# Side Chains at an Interface: A Minibinder for the Ribonuclease P Protein Component

The target is the ribonuclease P protein component from Candidatus Falkowbacteria bacterium.

Target sequence: MLRKENRIGLNKEFDRAFKLGQSFYGKILGIKCVPNNNDKNRFGILINTKVSKKAVVRNKIRREIREIIKARLESLKTGNDFVVIVFPLILDKNIQEIASEIDYALKRLRVVK

Starting binder sequence: MTPEEQHQADMAIGAFMARPSEEISLERLQKAAALFRKHEQEEPGIAFGQMAALIEEEIRRQQ

Every structure described here, and every gain, loss or lack of change in binding, is a computational estimate, not a measurement.

## Helix 1 and the start of helix 3

Trial 1 made the replacement A18M in the binder's first helix. Ala18 was a small side chain that rested against the target's Leu46. Predicted binding was unchanged, so the starting design stayed the current lead. In the model, Met18 still touched Leu46 and also reached the target's Asn11, Phe14 and Phe18, while the binder's Glu58 no longer lay against the target's Lys50. The longer, greasy side chain found greasy neighbors, but that extra contact perhaps counted for little.

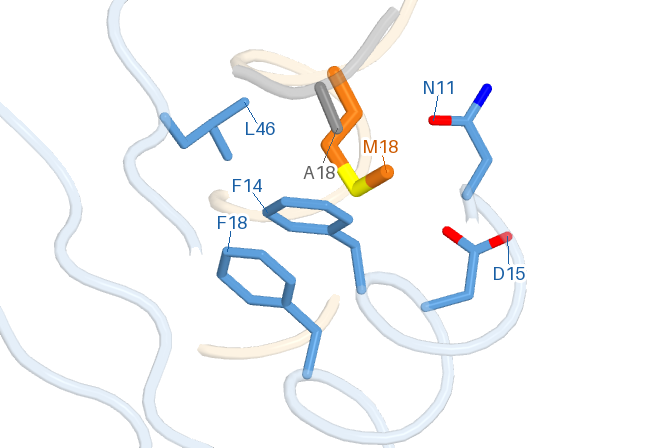
The A18M replacement, with the old side chain in gray, the new one in orange and the target's Asn11, Phe14, Asp15, Phe18 and Leu46 in blue. Only one of the repeated predictions is pictured each time, with dashes for its possible hydrogen bonds; the text follows the consensus of the predictions, so the two can differ.

Trial 2 went back to the starting design and made I46V, near the beginning of the binder's third helix. Ile46 lay against the target's Lys27. The variant was predicted to bind much worse, and the lead did not change. The model did not settle on a trustworthy placement for this variant, so the contacts of Val46 could not be read. Valine is only slightly smaller than isoleucine, and nothing visible accounts for so large a drop.

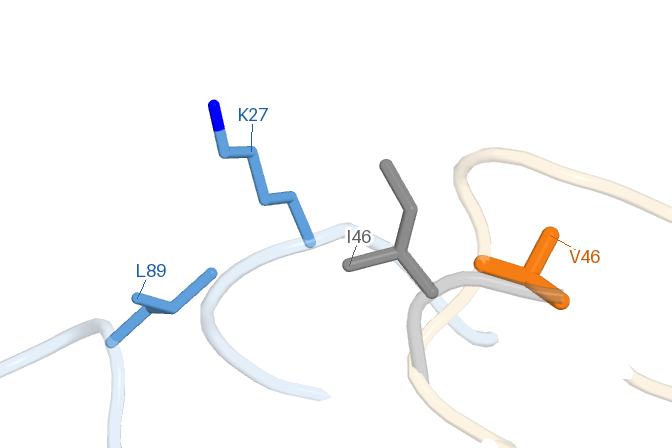
The I46V replacement near the target's Lys27 and Leu89, with the variant laid onto the earlier design's pose.

Trial 3 made G49R, also in helix 3. Gly49 had no lasting contact with the target. The variant outperformed the starting design in silico and became the current lead. Yet Arg49 had no lasting target contact either, and Glu58 again lost its contact with the target's Lys50. The contacts therefore do not explain the gain. Arginine generally suits a helix better than flexible glycine does, so a steadier helix 3 is one possible reason.

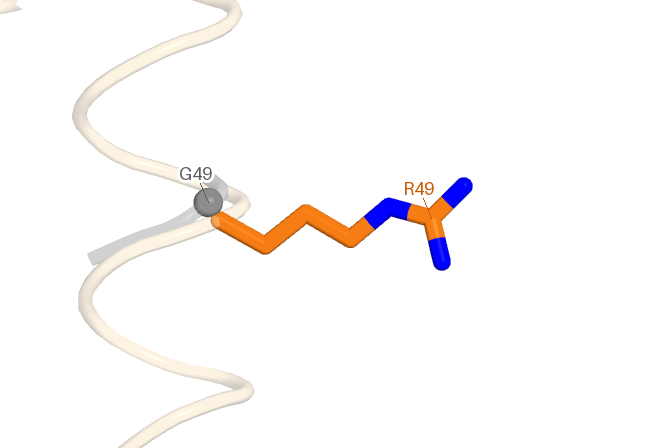
The G49R replacement in helix 3, where no target residue is close enough to be drawn.

Trial 4 kept Arg49 and made I13L in helix 1. In the current lead, Ile13 sat against the target's Tyr25. The leucine variant was predicted to bind far worse, and the lead with Arg49 stood. Once more the model gave no reliable placement, so there were no new contacts to compare. Leucine and isoleucine are equally greasy and the same size but branch differently, which suggests that side-chain shape may matter at this position.

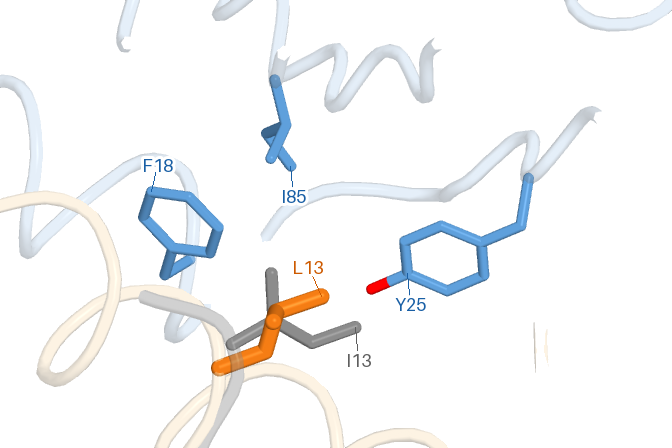
The I13L replacement near the target's Phe18, Tyr25 and Ile85.

Trial 5 combined two replacements in the Arg49 lead: A18M in helix 1 and I46V in helix 3. As before, Ala18 touched the target's Leu46 and Ile46 touched its Lys27. Together the pair was predicted to improve binding, and both were carried forward. Met18 met the target's Asn11, Phe14, Phe18 and Leu46, Val46 kept the contact with Lys27, and the binder's Ile13 gained one with Phe18. The added greasy contact may have helped, but this trial cannot divide the credit. Each replacement had been tried alone only in the starting design, without Arg49.

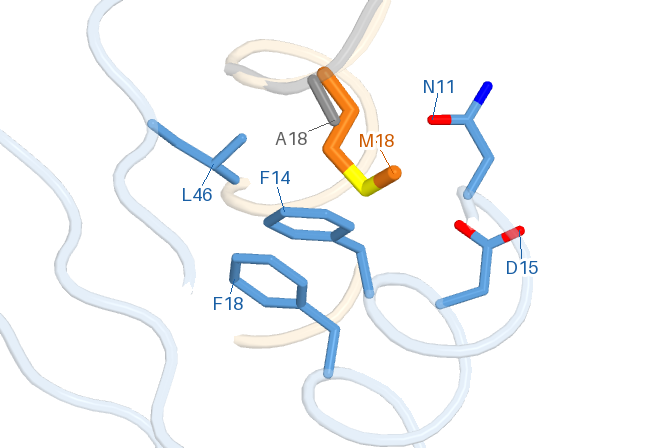
The A18M replacement, made here together with I46V, near the target's Asn11, Phe14, Asp15, Phe18 and Leu46.

## Met17, Met51 and the loop before helix 3

Trial 6 made M17A near the end of helix 1. Met17 had lain against the target's Asn48 and Ile85. With alanine there, predicted binding was greatly reduced, and the current lead, now carrying Met18, Val46 and Arg49, was retained. Ala17 touched only the target's Leu46. The likely reason is size: alanine is too short to fill the space that methionine had occupied.

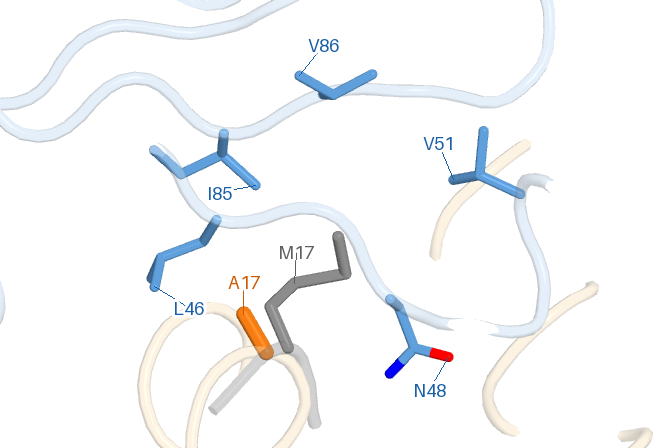
The M17A replacement near the target's Leu46, Asn48, Val51, Ile85 and Val86.

Trial 7 made M51F in helix 3. Met51 rested on the target's Phe87, so this replacement set one aromatic ring against another. It underperformed the current lead in silico, which therefore stayed in place. Phe51 kept the contact with Phe87, and the binder's Met17 picked up one with the target's Ile47. The contact list shows no loss to explain the result. Perhaps a stiff ring fitted the space less easily than a flexible methionine.

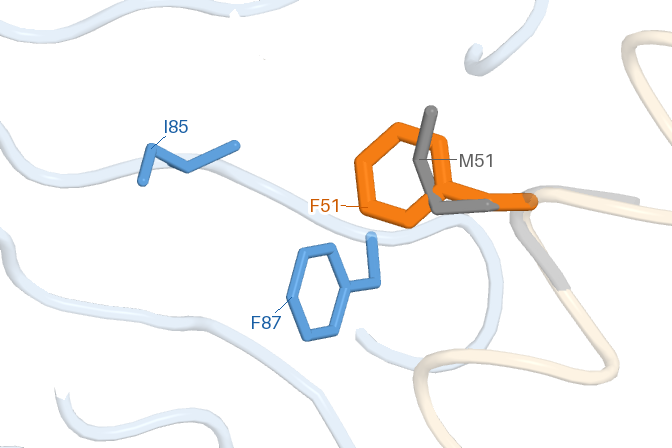
The M51F replacement near the target's Ile85 and Phe87.

Trial 8 returned to position 17 with M17N. The methionine being replaced still touched the target's Asn48 and Ile85. The asparagine variant was expected to have much lower affinity, and the lead was unchanged. Asn17, like alanine before it, touched Leu46 and lost both of methionine's contacts. Asparagine is also shorter than methionine, so lost reach is a plausible cause in both cases.

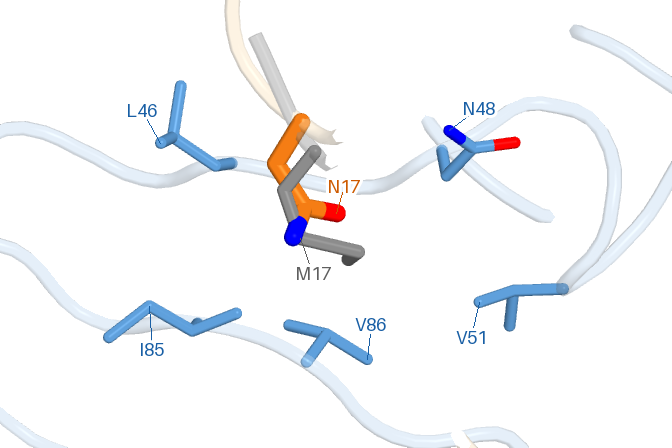
The M17N replacement near the target's Leu46, Asn48, Val51, Ile85 and Val86.

Trial 9 joined E43V, in the loop before helix 3, with E58D, farther along that helix. Glu43 came only marginally near the target's Arg108, while Glu58 formed a salt bridge with its Lys50. The double variant was predicted to bind worse, and neither replacement was kept. Val43 had no lasting target contact. Asp58 preserved the salt bridge and also lay against Lys50, the binder's Ser21 gained a hydrogen bond to Lys50, and the binder's Arg61 no longer sat close to that like-charged lysine. Removing a negative charge near Arg108 may have cost something, but the trial does not separate the two replacements.

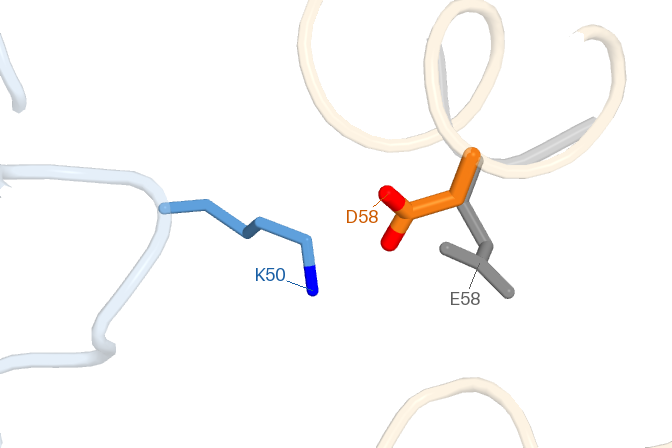
The E58D replacement, made together with E43V, beside the target's Lys50.

Trial 10 made P44Y in the same loop. Pro44 had rested against the target's Tyr25. The tyrosine variant was predicted to bind far better, and it became the current lead. Tyr44 kept the contact with Tyr25, added one with the target's Phe24, and its side chain formed a hydrogen bond to the backbone of the target's Ser23. Tyrosine is larger than proline and reaches farther, which probably let it use more of this strand.

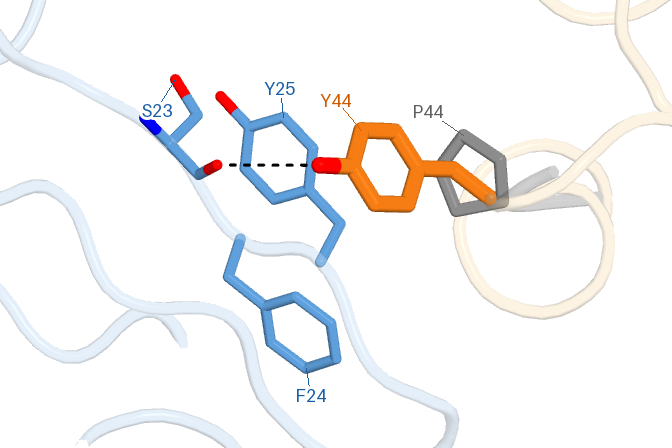
The P44Y replacement near the target's Ser23, Phe24 and Tyr25.

## The ends of helix 1, position 44 and helix 3

Trial 11 made M17Q in the lead that now carried Tyr44. Here Met17 touched the target's Asn48 and Ile85, and its backbone made a hydrogen bond to Asn48. Predicted binding was unchanged, and methionine was kept. Gln17 lost the contacts with Asn48 but held on to Ile85 and added Leu46. Glutamine is about as long as methionine, which may be why it could still reach Ile85 when alanine and asparagine had not.

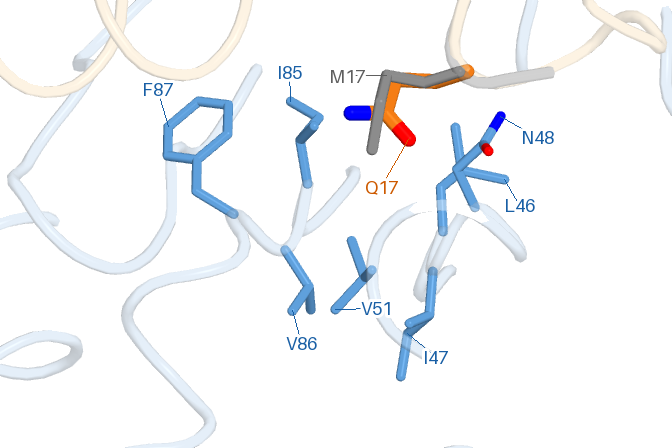
The M17Q replacement near the target's Leu46, Ile47, Asn48, Val51, Ile85, Val86 and Phe87.

Trial 12 made H7Y toward the start of helix 1. His7 lay against the target's Lys19. The variant was predicted to bind about as well as the current lead, which stayed as it was. Tyr7 made the same single contact with Lys19. Both side chains are flat rings of moderate size, so a similar result is unsurprising.

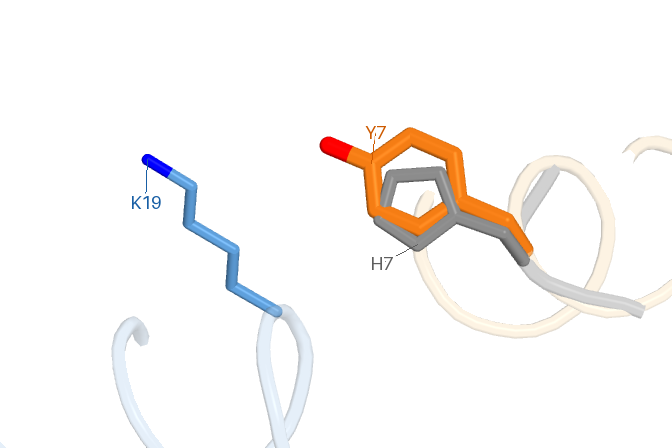
The H7Y replacement beside the target's Lys19.

Trial 13 came back to the loop with Y44Q. Tyr44 touched the target's Phe24 and Tyr25 and hydrogen-bonded to the backbone of its Ser23. The glutamine variant neither gained nor lost predicted affinity, and Tyr44 remained in the lead. Gln44 lay against Tyr25 and made a side-chain hydrogen bond to that residue's backbone. Nearby, the binder's Gln6 formed a hydrogen bond to Ser23, and its Asp10 came to rest against Tyr25. These polar contacts may have made up for the missing ring.

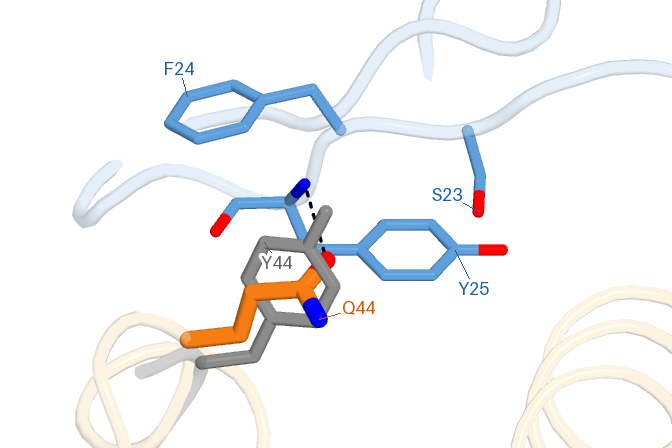
The Y44Q replacement near the target's Ser23, Phe24 and Tyr25.

Trial 14 made M18A, restoring the original alanine while leaving the rest of the current lead intact. Met18 had been touching the target's Phe14, Phe18 and Leu46. Predicted binding did not change, and the lead kept its methionine. Ala18 touched only Leu46, but the binder's Ile13 gained contact with the target's Ile85, and Glu58 with its Lys50. Those shifts may have offset the smaller side chain. As in the starting design, alanine and methionine were predicted to serve about equally well.

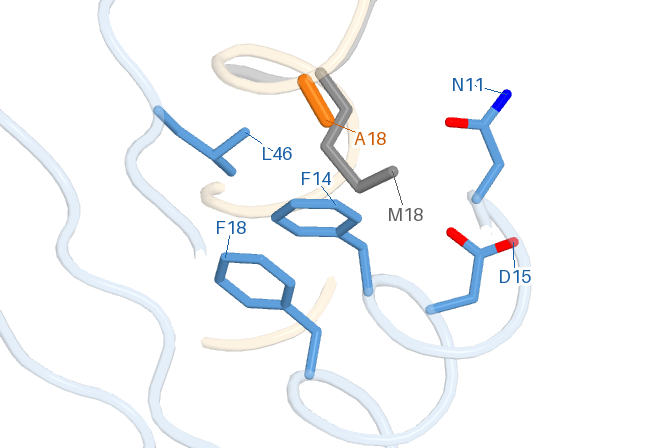
The M18A replacement near the target's Asn11, Phe14, Asp15, Phe18 and Leu46.

Trial 15 made Q50M in helix 3. The side chain of Gln50 hydrogen-bonded to the backbone of the target's Lys27 and Leu89, and it also lay against Pro88 and Leu89. Methionine was predicted to bind far worse, leaving the lead as it was. Met50 touched the target's Phe87 instead. Elsewhere, the binder's Phe16 lost its backbone hydrogen bond to the target's Asn48, Met17 exchanged Asn48 for Leu46, Ala47 lost Phe87, and His7 gained a hydrogen bond to the backbone of Lys19. Methionine cannot replace glutamine's hydrogen bonds, a likely part of the loss.

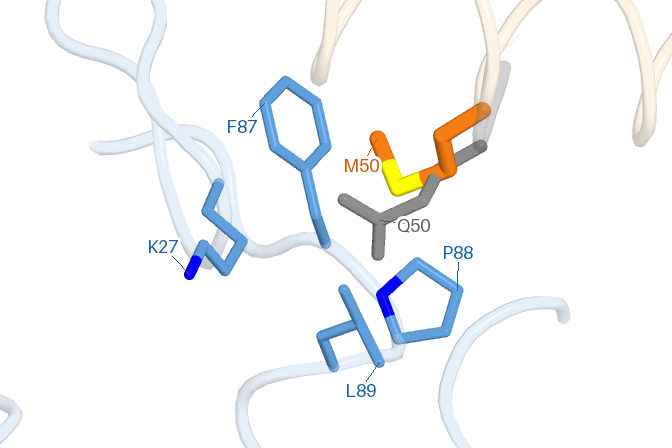
The Q50M replacement near the target's Lys27, Phe87, Pro88 and Leu89.

Trial 16 paired G14D in helix 1 with E58R in helix 3. Gly14 made only slight contact with the target's Phe18, while Glu58 held its salt bridge with Lys50. The pair was predicted to reduce affinity severely, and neither replacement was adopted. The model offered no dependable placement, so new contacts could not be judged. Arginine at 58 would put a positive charge where a negative one had faced Lys50, a plausible source of trouble, though Asp14 may have contributed too.

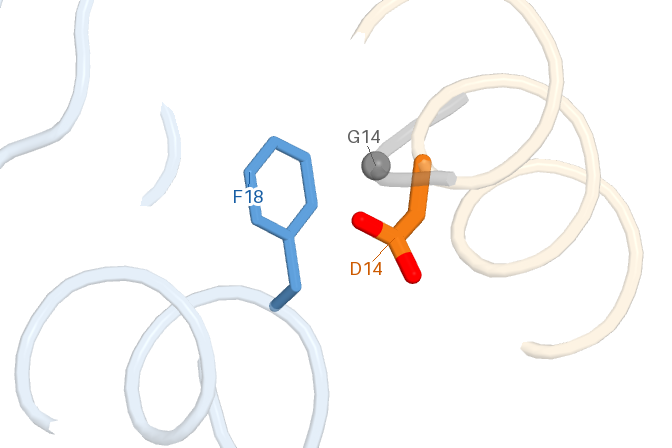
The G14D replacement, made together with E58R, near the target's Phe18.

Trial 17 made S21K in the loop after helix 1. Ser21 formed a hydrogen bond to the target's Lys50. The lysine variant matched the current lead in predicted binding, and serine was retained. Lys21 hydrogen-bonded to the target's Asn48 and lay along Lys50, while the binder's Arg19 gained a salt bridge with the target's Asp15 and Glu58 gained contact with Lys50. These additions may have balanced the cost of bringing one positive charge near another.

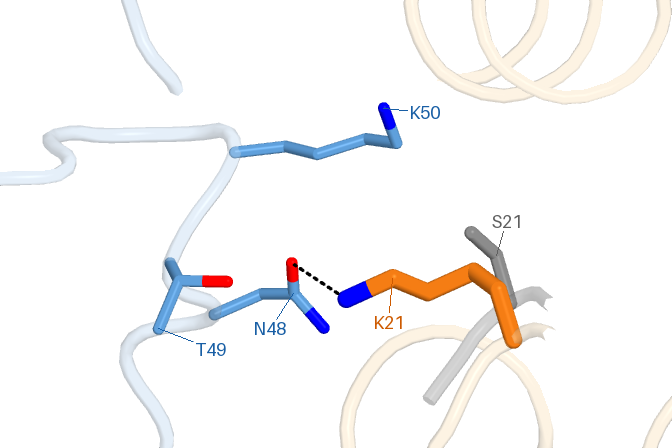
The S21K replacement near the target's Asn48, Thr49 and Lys50.

Trial 18 made Y44F, which removes only the hydroxyl group from the tyrosine. Tyr44 still touched the target's Phe24 and Tyr25 and hydrogen-bonded to the backbone of Ser23. Predicted binding held level, and the lead kept Tyr44. Phe44 preserved both ring contacts but lost the hydrogen bond, so that bond probably added little by itself.

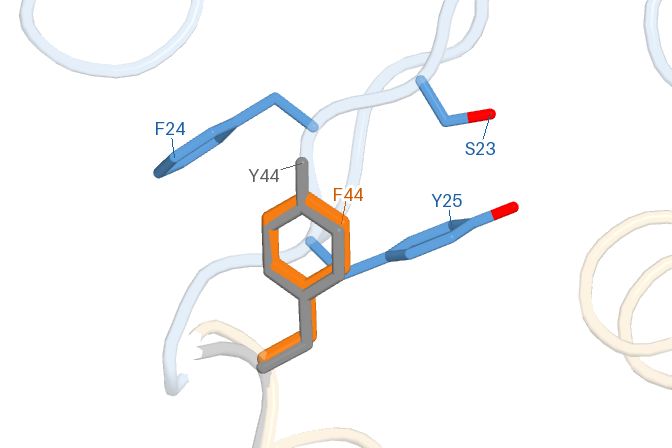
The Y44F replacement near the target's Ser23, Phe24 and Tyr25.

The best design overall was therefore the lead set in Trial 10, which carries A18M, P44Y, I46V and G49R. It was predicted to bind far better than the starting design.

Final binder sequence: MTPEEQHQADMAIGAFMMRPSEEISLERLQKAAALFRKHEQEEYGVAFRQMAALIEEEIRRQQ

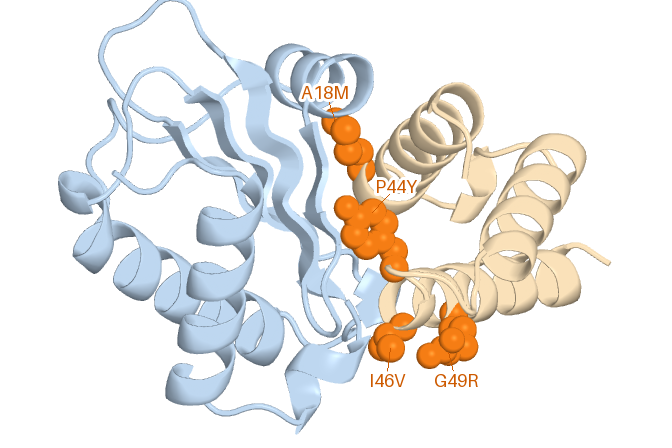
The whole final complex, with the target in pale blue, the binder in pale orange and the side chains that differ from the start as orange spheres.

## What this target wants from a binder

The predictions favor a binder whose first helix offers greasy side chains of the right shape. Position 13 faces the target's Phe18 and Tyr25 and favors isoleucine over leucine. Position 17 needs length to reach the target's Ile85: methionine and glutamine were predicted to do equally well, whereas the shorter alanine and asparagine fell far behind, though in an earlier lead. Position 18 is more forgiving, since alanine and methionine scored alike whenever they were compared alone.

In the loop before helix 3, position 44 favors a side chain that extends along the target's strand at Ser23, Phe24 and Tyr25. Tyrosine was far better than proline in the predictions, and glutamine and phenylalanine matched tyrosine, so neither a ring nor a hydroxyl appears essential.

In helix 3, position 50 favors glutamine, which can hydrogen-bond to the target's backbone at Lys27 and Leu89; a purely greasy replacement is best avoided. Position 51 favors methionine over phenylalanine against the target's Phe87. Arginine is preferred to glycine at position 49, for reasons the contacts do not show. Valine at 46 is a conditional choice: it did badly alone in the starting design, yet belonged to a successful pair once Arg49 was present.

Charge calls for care around the target's Lys50 and Arg108. Keeping glutamate at positions 58 and 43 is the cautious choice, but both were changed only alongside other residues, so their separate worth remains open. Positions 7 and 21 tolerated the replacements tried, which makes them less promising places to seek a large predicted gain.